Researcher: The target is a bacterial four helix bundle protein: MPHAFDKLEVWKRSFNLTLRIYLEFEKYPIYALREQILRSSLSIPSNIAEGAERSSNKDFIRFLHIAKGSSAELRTQLMLVEKLNNHSSKTVTEMIKELNEISSMLHGLIERLKQQL

The starting design is an 83-residue minibinder: SREEAVDAFALFVDLLRRVSNGRDVTPEAIEEAAEAFARAINGDEDAIDDLPPLKSPRNQRILRAFFRGFLEEFREARDDDDD

Here is the predicted structure of the unmutated complex.
């Protein structure tokens, strides 16, 4: 029962971040980096959702680890955007902050599910 | 609003099209998915069954999961406003 709210919150925040990233980066000029950013951003909420549809906590944890890996990949890609622009934008900085919080929420959810195995 | 919720879901389906290189999700599928979602937020309990078929089983599962998630978020927002 309590885990449904945590699961919904991390998914909700991750898909909202995915939409913000699409709107910010859909016309980003560096093609290969843009496509990687869009793919990594969608992968986070997609793996959370796919794991939540599984019947076992073991499967859910496996998908959550994939989502956490995607969050680290996206964070690296956004940091690369900052380096290539030779400055930090407020929008990208806020996205990185939100991504760090999502990663922390994924970690906490994984640890809670492990205690239930 | 209902229009904003439908637009947000359509945007997600377009992103799914983009990351699938346009091969699994067509522009027509975006319209069909948005129409199905519009019916769901107006109370059609079976509208999820009207989602367009996709070739990738994984993409189909993602589409259905996000349909349910967007619908739940919309319903929670309306409960806060209406209650």
């Amino acid at each position: 029962m309590p885990h449904a709210f945590d699961k919904l919150e991390v998914w909700k925040r991750s898909f909202n971040l995915t939409l913000r990233i699409y709107l910010e980066f859909e016309k980003y000029p560096i093609y290969a980096l843009r496509e990687q950013i869009l793919r990594s951003s969608l992968s986070i909420p997609s793996n959370i959702a796919e794991g939540a549809e599984r019947s076992s906590n073991k499967d859910f944890i496996r998908f959550l680890h994939i989502a956490k890996g995607s969050s680290a990949e996206l964070r690296t890609q956004l940091m690369l955007v900052e380096k290539l622009n030779n400055h930090s934008s407020k929008t990208v900085t806020e996205m990185i902050k939100e991504l760090n919080e999502i990663s922390s929420m994924l970690h906490g959810l994984i640890e809670r599910l492990k205690q239930q195995l | 609003s209902r229009e904003e919720a439908v637009d947000a879901f359509a945007l997600f389906v377009d992103l799914l099209r983009r990351v699938s290189n346009g091969r699994d999700v067509t522009p027509e599928a975006i319209e069909e998915a948005a129409e199905a979602f519009a019916r769901a937020i107006n109370g059609d309990e079976d509208a999820i069954d009207d989602l367009p078929p996709l070739k990738s089983p994984r993409n189909q599962r993602i589409l259905r999961a996000f349909f349910r998630g967007f619908l739940e978020e919309f319903r929670e927002a309306r409960d806060d406003d209406d209650d």

How does it sit on the target?

Modeller: Every structure and outcome here is computed from a structural model, plausible but never measured. On the binder's first helix, Leu11, Phe12, Leu15 and Val19 cover a hydrophobic strip that includes target Leu19, Tyr22, Leu38 and Leu42. On its fourth helix, Ile62, Phe66 and Phe70 lie across target Ser46, Pro45 and Phe15. Salt bridges flank these patches.

Researcher: What happens when binder alanine 8 goes to lysine and alanine 65 to leucine?

Modeller: Predicted binding is greatly improved, and this variant becomes the running best. Both alanines only grazed the target. Lys8, on the first helix, hydrogen-bonds to target Asn16 and rests on Leu19, while Leu65, on the fourth, reaches target Phe5, Ala49, Glu50 and Glu53. Longer side chains probably fill unused space, though neither can be credited alone.

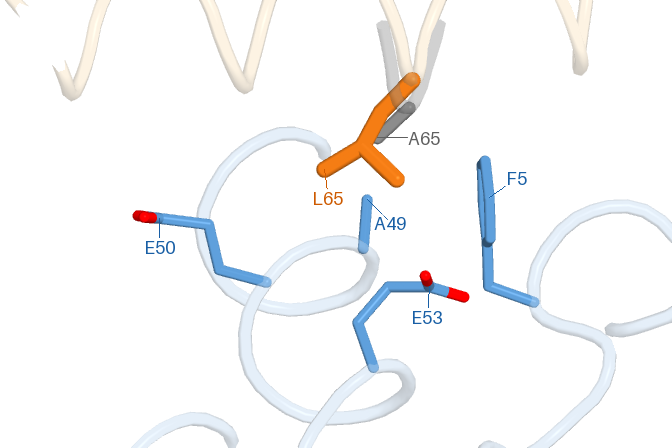
Alanine 65 to leucine beside target Phe5, Ala49, Glu50 and Glu53, with the old side chain gray, the new one orange and target residues blue. The close-ups each come from a single predicted structure, whose polar contacts are dashed; the text follows the consensus of the predictions, so the two can differ.

Researcher: And leucine 11 to isoleucine with leucine 15 to phenylalanine?

Modeller: That is computed to be strongly unfavorable. Binder Leu11 lay against target Leu19, Tyr22 and Leu23, and binder Leu15 against target Tyr22, Leu38 and Leu42. The variant cannot be placed reliably, so its contacts are unknown. Both replacements are hydrophobic, which suggests that shape matters here.

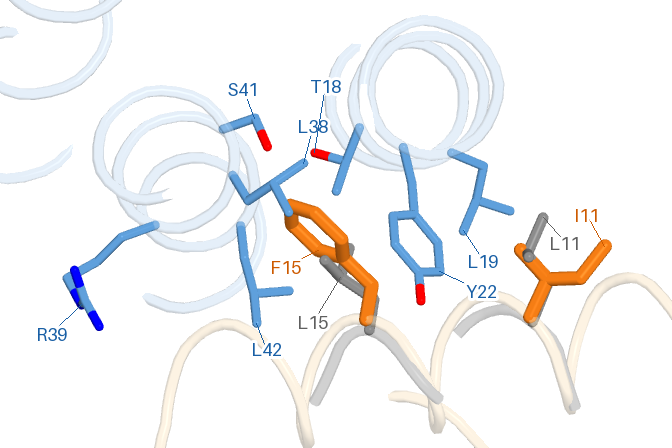
Leucine 11 to isoleucine and leucine 15 to phenylalanine, overlaid on the earlier pose near target Leu19, Tyr22, Leu38 and Leu42.

Researcher: What about phenylalanine 66 to isoleucine and glutamate 76 to tryptophan?

Modeller: The modelled interaction gets much weaker, with no dependable arrangement. In the running best, Phe66 touches target Trp11, Pro45 and Ser46, and Glu76, further along the same helix, pairs with target Lys7 and Lys12. Losing the ring, the charge or both could be responsible.

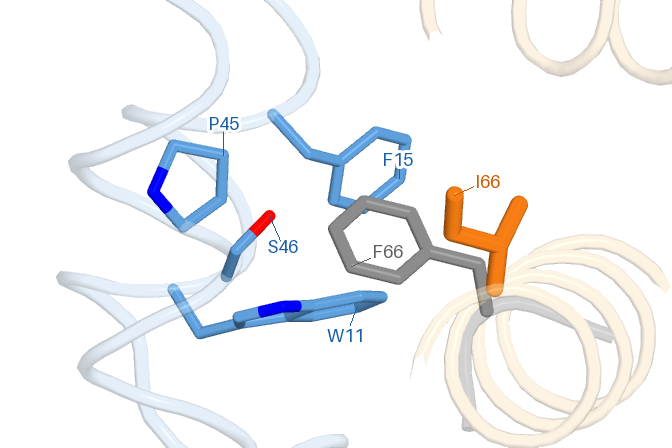
Phenylalanine 66 to isoleucine, overlaid on the earlier pose near target Trp11, Phe15, Pro45 and Ser46.

Researcher: Proline 53 to lysine, with glutamate 73 to methionine?

Modeller: The pair is predicted to be helpful, and both are carried forward. Binder position 53, in a loop, has no lasting contact either way. Glu73 touched target Phe15 and hydrogen-bonded to Asn16, whereas Met73 settles against target Trp11, Lys12 and Phe15. A nonpolar chain plausibly suits those aromatic rings. Binder Phe66 also gains target Phe15, although Lys8 loses its hydrogen bond and Phe70 leaves target Leu19.

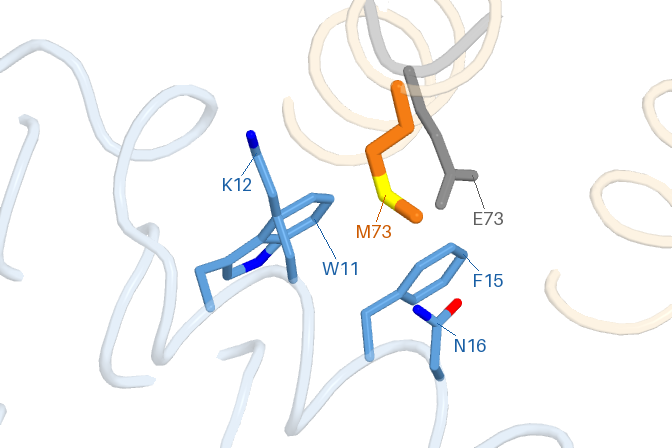
Glutamate 73 to methionine beside target Trp11, Lys12, Phe15 and Asn16.

Researcher: How about aspartate 14 to leucine and arginine 68 to glutamine?

Modeller: Predicted binding is sharply reduced. Leu14, on the first helix, still touches target Tyr22 but cannot make the aspartate's hydrogen bond to it. Gln68, on the fourth, gives up a salt bridge with target Glu53 and only brushes Asp6. This variant cannot separate the two losses.

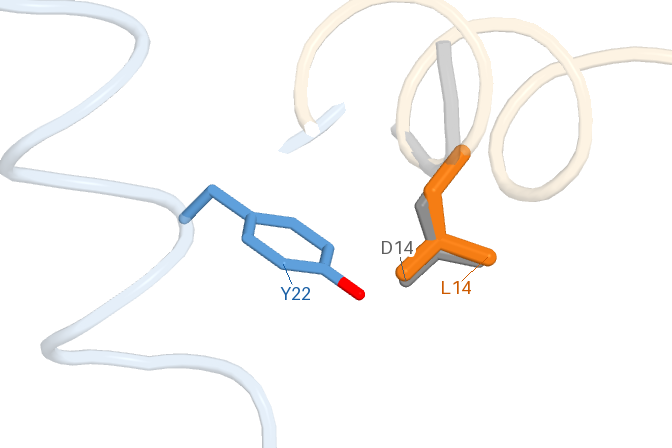
Aspartate 14 to leucine beside target Tyr22.

Researcher: Leucine 15 to alanine, together with leucine 65 to asparagine?

Modeller: They are predicted to destabilize the complex severely. Binder Ala15 keeps target Tyr22 but falls short of Leu38 and Leu42. The polar Asn65 keeps target Phe5 and Ala49 but loses Glu50 and Glu53. Thinner hydrophobic packing is the likely cost.

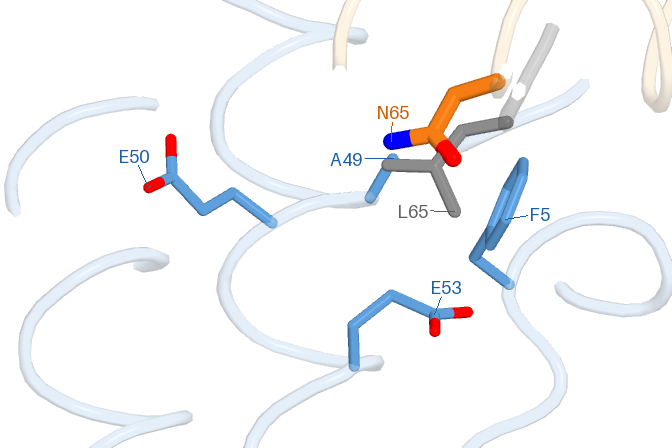
Leucine 65 to asparagine beside target Phe5, Ala49, Glu50 and Glu53.

Researcher: What of isoleucine 62 to leucine and phenylalanine 70 to isoleucine?

Modeller: The modelled interaction gets stronger, and both join the running best. As before, binder position 62 meets target Ser46 and Glu50, and position 70 meets target Phe15, so the contacts do not explain the gain.

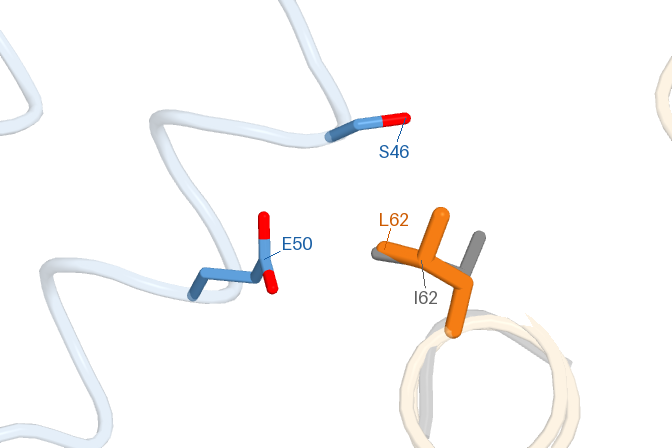
Isoleucine 62 to leucine beside target Ser46 and Glu50.

Researcher: Arginine 68 to glutamine, with glutamate 72 to glutamine?

Modeller: Predicted binding is essentially unchanged, so neither is kept. The salt bridge to target Glu53 goes, but Gln72, on the fourth helix, touches target Asp6 without the glutamate's like charge, and binder Val19 gains a backbone hydrogen bond to target Arg39. These effects may cancel, or each may be small.

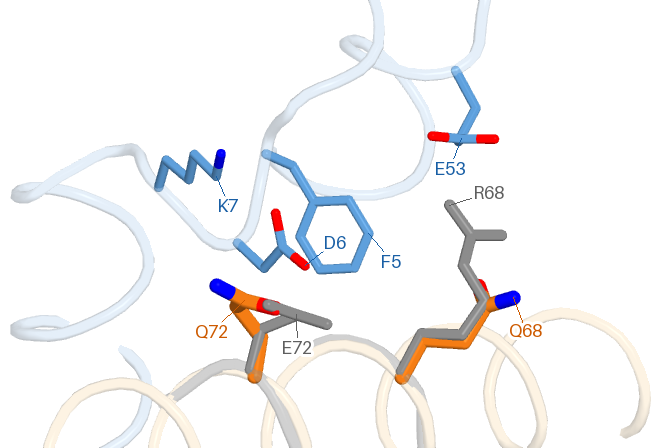
Arginine 68 to glutamine and glutamate 72 to glutamine near target Asp6 and Glu53.

Researcher: And arginine 18 to tryptophan with glutamate 76 to lysine?

Modeller: This variant is predicted to be harmful. Trp18, on the first helix, spreads over target Tyr31, Arg34, Glu35 and Leu38, but forfeits the salt bridge to that glutamate. Lys76 exchanges salt bridges for a like charge near target Lys12. The added packing apparently cannot repay the lost charge pairing.

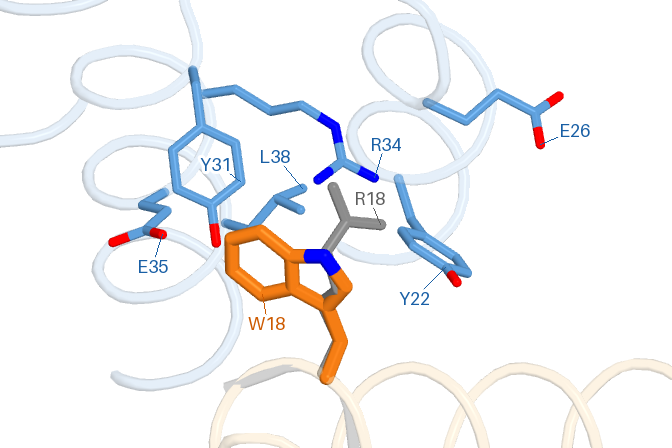
Arginine 18 to tryptophan beside target Tyr31, Arg34, Glu35 and Leu38.

Researcher: Asparagine 21 to lysine and asparagine 59 to leucine?

Modeller: They are computed to be about neutral, and the running best stands. Binder Lys21 reaches from a loop to make a new hydrogen bond with target Tyr31 and a salt bridge with Glu35, while position 59 still has no stable partner. Competition from water may limit what such polar contacts add.

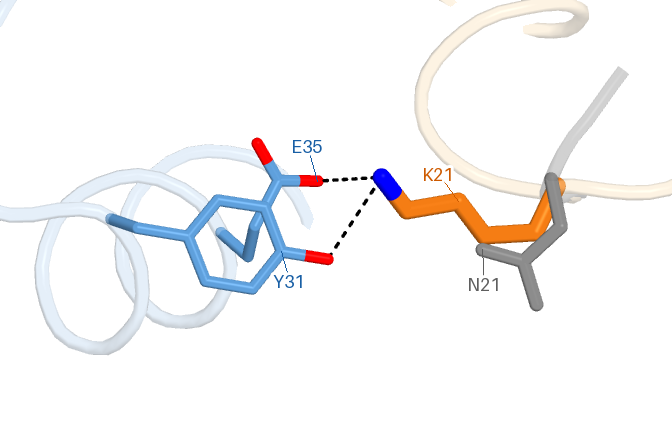
Asparagine 21 to lysine beside target Tyr31 and Glu35.

Researcher: What if arginine 68 to glutamine comes with aspartate 83 to glutamine?

Modeller: That is predicted to be harmless, though it is not adopted. The binder's terminal residue has no steady partner either way, and the bridge to target Glu53 again looks dispensable. This points to aspartate 14 to leucine as the likelier cause of the earlier large loss.

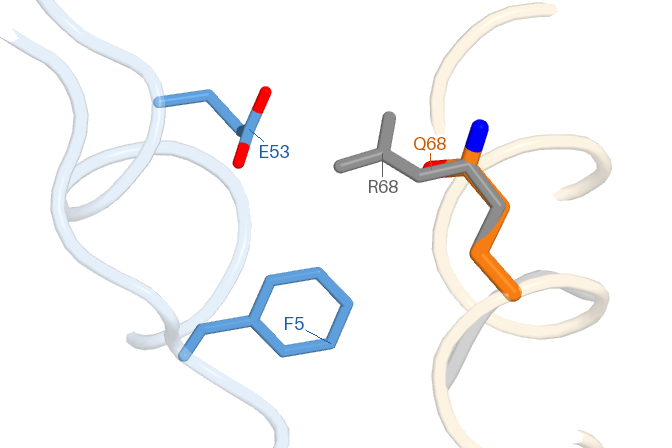
Arginine 68 to glutamine near target Phe5 and Glu53.

Researcher: Leucine 11 to phenylalanine, plus arginine 18 to lysine?

Modeller: Predicted binding is greatly reduced, and the binder's placement becomes uncertain. A ring may be too bulky where leucine met target Leu19, Tyr22 and Leu23. Lysine keeps the charge but may not reproduce arginine's pairing with target Glu35.

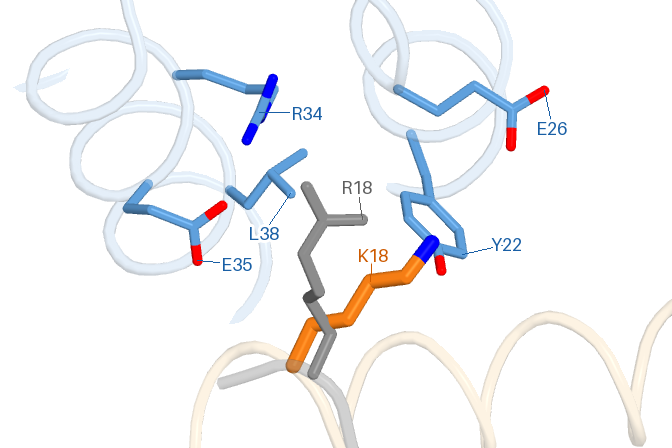
Arginine 18 to lysine, overlaid on the earlier pose near target Glu26, Arg34 and Glu35.

Researcher: And leucine 15 to phenylalanine with arginine 18 to lysine?

Modeller: It is computed to be highly unfavorable, again without a trustworthy pose. Both variants with phenylalanine at binder position 15 fare badly, consistent with crowding against target Tyr22, Leu38 and Leu42. But both with Lys18 do too, so the blame stays unresolved.

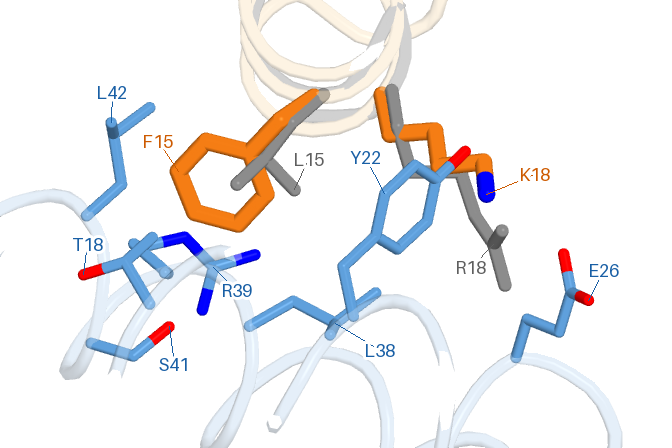
Leucine 15 to phenylalanine and arginine 18 to lysine, overlaid on the earlier pose near target Tyr22, Leu38 and Leu42.

Researcher: Arginine 68 to lysine and glutamate 72 to lysine?

Modeller: The modelled interaction stays about as strong, and neither is retained. The lysines lose the contacts with target Glu53 and Asp6, further suggesting that these binder positions contribute little.

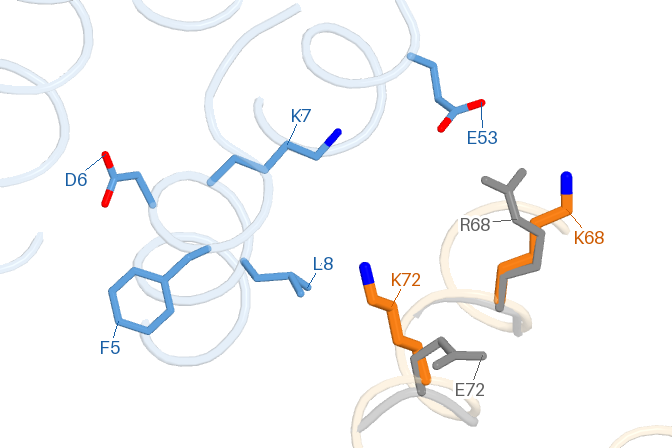
Arginine 68 to lysine and glutamate 72 to lysine near target Asp6, Lys7 and Glu53.

Researcher: How do leucine 65 to glutamate and phenylalanine 66 to methionine fare?

Modeller: They are predicted to be very harmful. Binder Glu65 retains much of leucine's packing but puts a negative charge beside target Glu50. Met66 holds target Trp11 and Phe15 while losing Pro45 and Ser46. Repulsion and reduced coverage may both contribute.

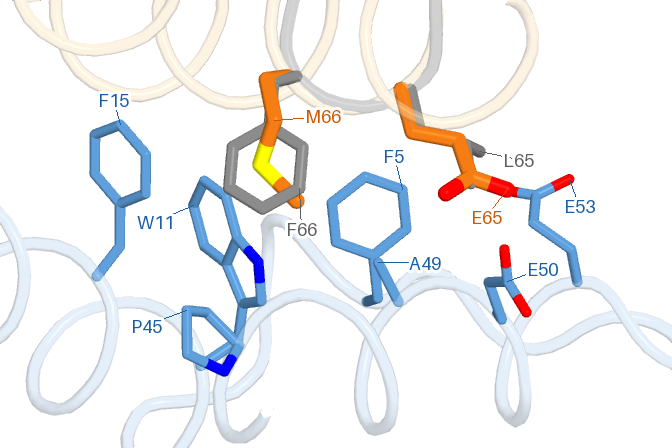
Leucine 65 to glutamate and phenylalanine 66 to methionine near target Trp11, Phe15, Pro45 and Glu50.

Researcher: Phenylalanine 66 to aspartate, with glutamate 72 to aspartate?

Modeller: The modelled interaction gets far weaker, and no clear binding position emerges. Since binder position 72 tolerates other replacements, suspicion falls on putting a small charged group where a ring met target Trp11, Phe15 and Pro45.

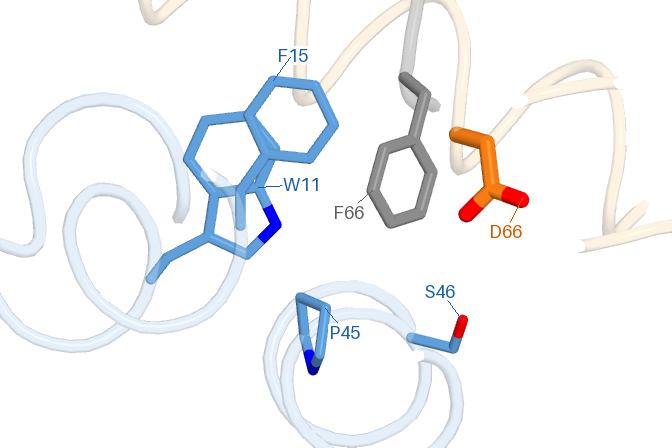
Phenylalanine 66 to aspartate, overlaid on the earlier pose near target Trp11, Phe15, Pro45 and Ser46.

Researcher: Valine 19 to alanine and phenylalanine 66 to glutamate?

Modeller: These are predicted to destabilize the complex greatly, leaving the new contacts undetermined. Alanine probably cannot cover target Leu38, Arg39 and Leu42 as valine did, and glutamate would bring charge to the largely nonpolar patch under binder Phe66.

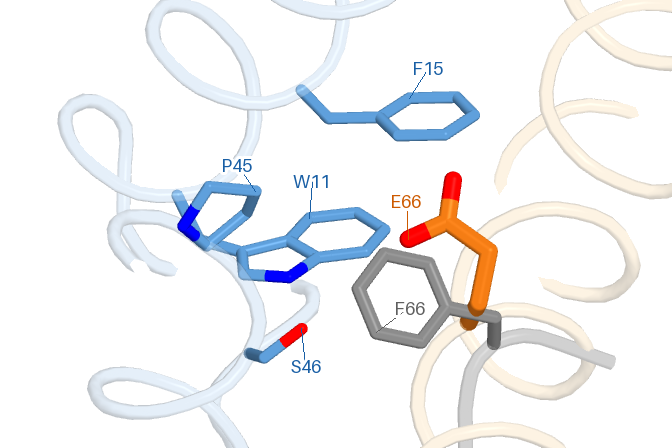
Phenylalanine 66 to glutamate, overlaid on the earlier pose near target Trp11, Phe15, Pro45 and Ser46.

Researcher: Which design is best overall?

Modeller: The one carrying Lys8, Lys53, Leu62, Leu65, Ile70 and Met73. Its predicted binding is greatly improved over the start, and its interface is modelled with confidence. Its sequence is: SREEAVDKFALFVDLLRRVSNGRDVTPEAIEEAAEAFARAINGDEDAIDDLPKLKSPRNQRLLRLFFRGILEMFREARDDDDD

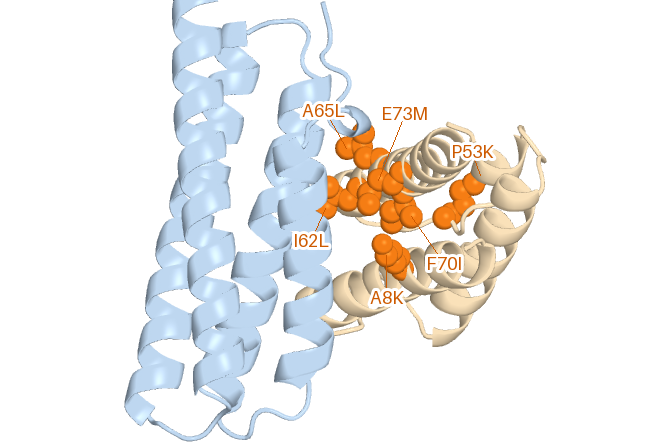
The final complex, with the target pale blue, the binder pale orange and side chains that differ from the start as orange spheres.

Researcher: So what does this target want from a binder?

Modeller: The predictions favor closely fitted hydrophobic side chains on two helices, though paired replacements make individual roles inferences. On the binder's first helix, that means Leu11, Leu15 and Val19 against the target's leucines and Tyr22. On the fourth, it means leucine at 62 and 65, an aromatic ring at 66, and Ile70 and Met73 by target Phe15.

Around that core, they favor binder Asp14 hydrogen-bonding to target Tyr22, Arg18 pairing with target Glu35, and Glu76 pairing with target Lys7 and Lys12. Binder positions 21, 59, 68, 72 and 83 appear tolerant. The predictions argue against phenylalanine at 11 or 15, alanine at 15 or 19, polar or acidic residues at 65, and giving up the ring at 66.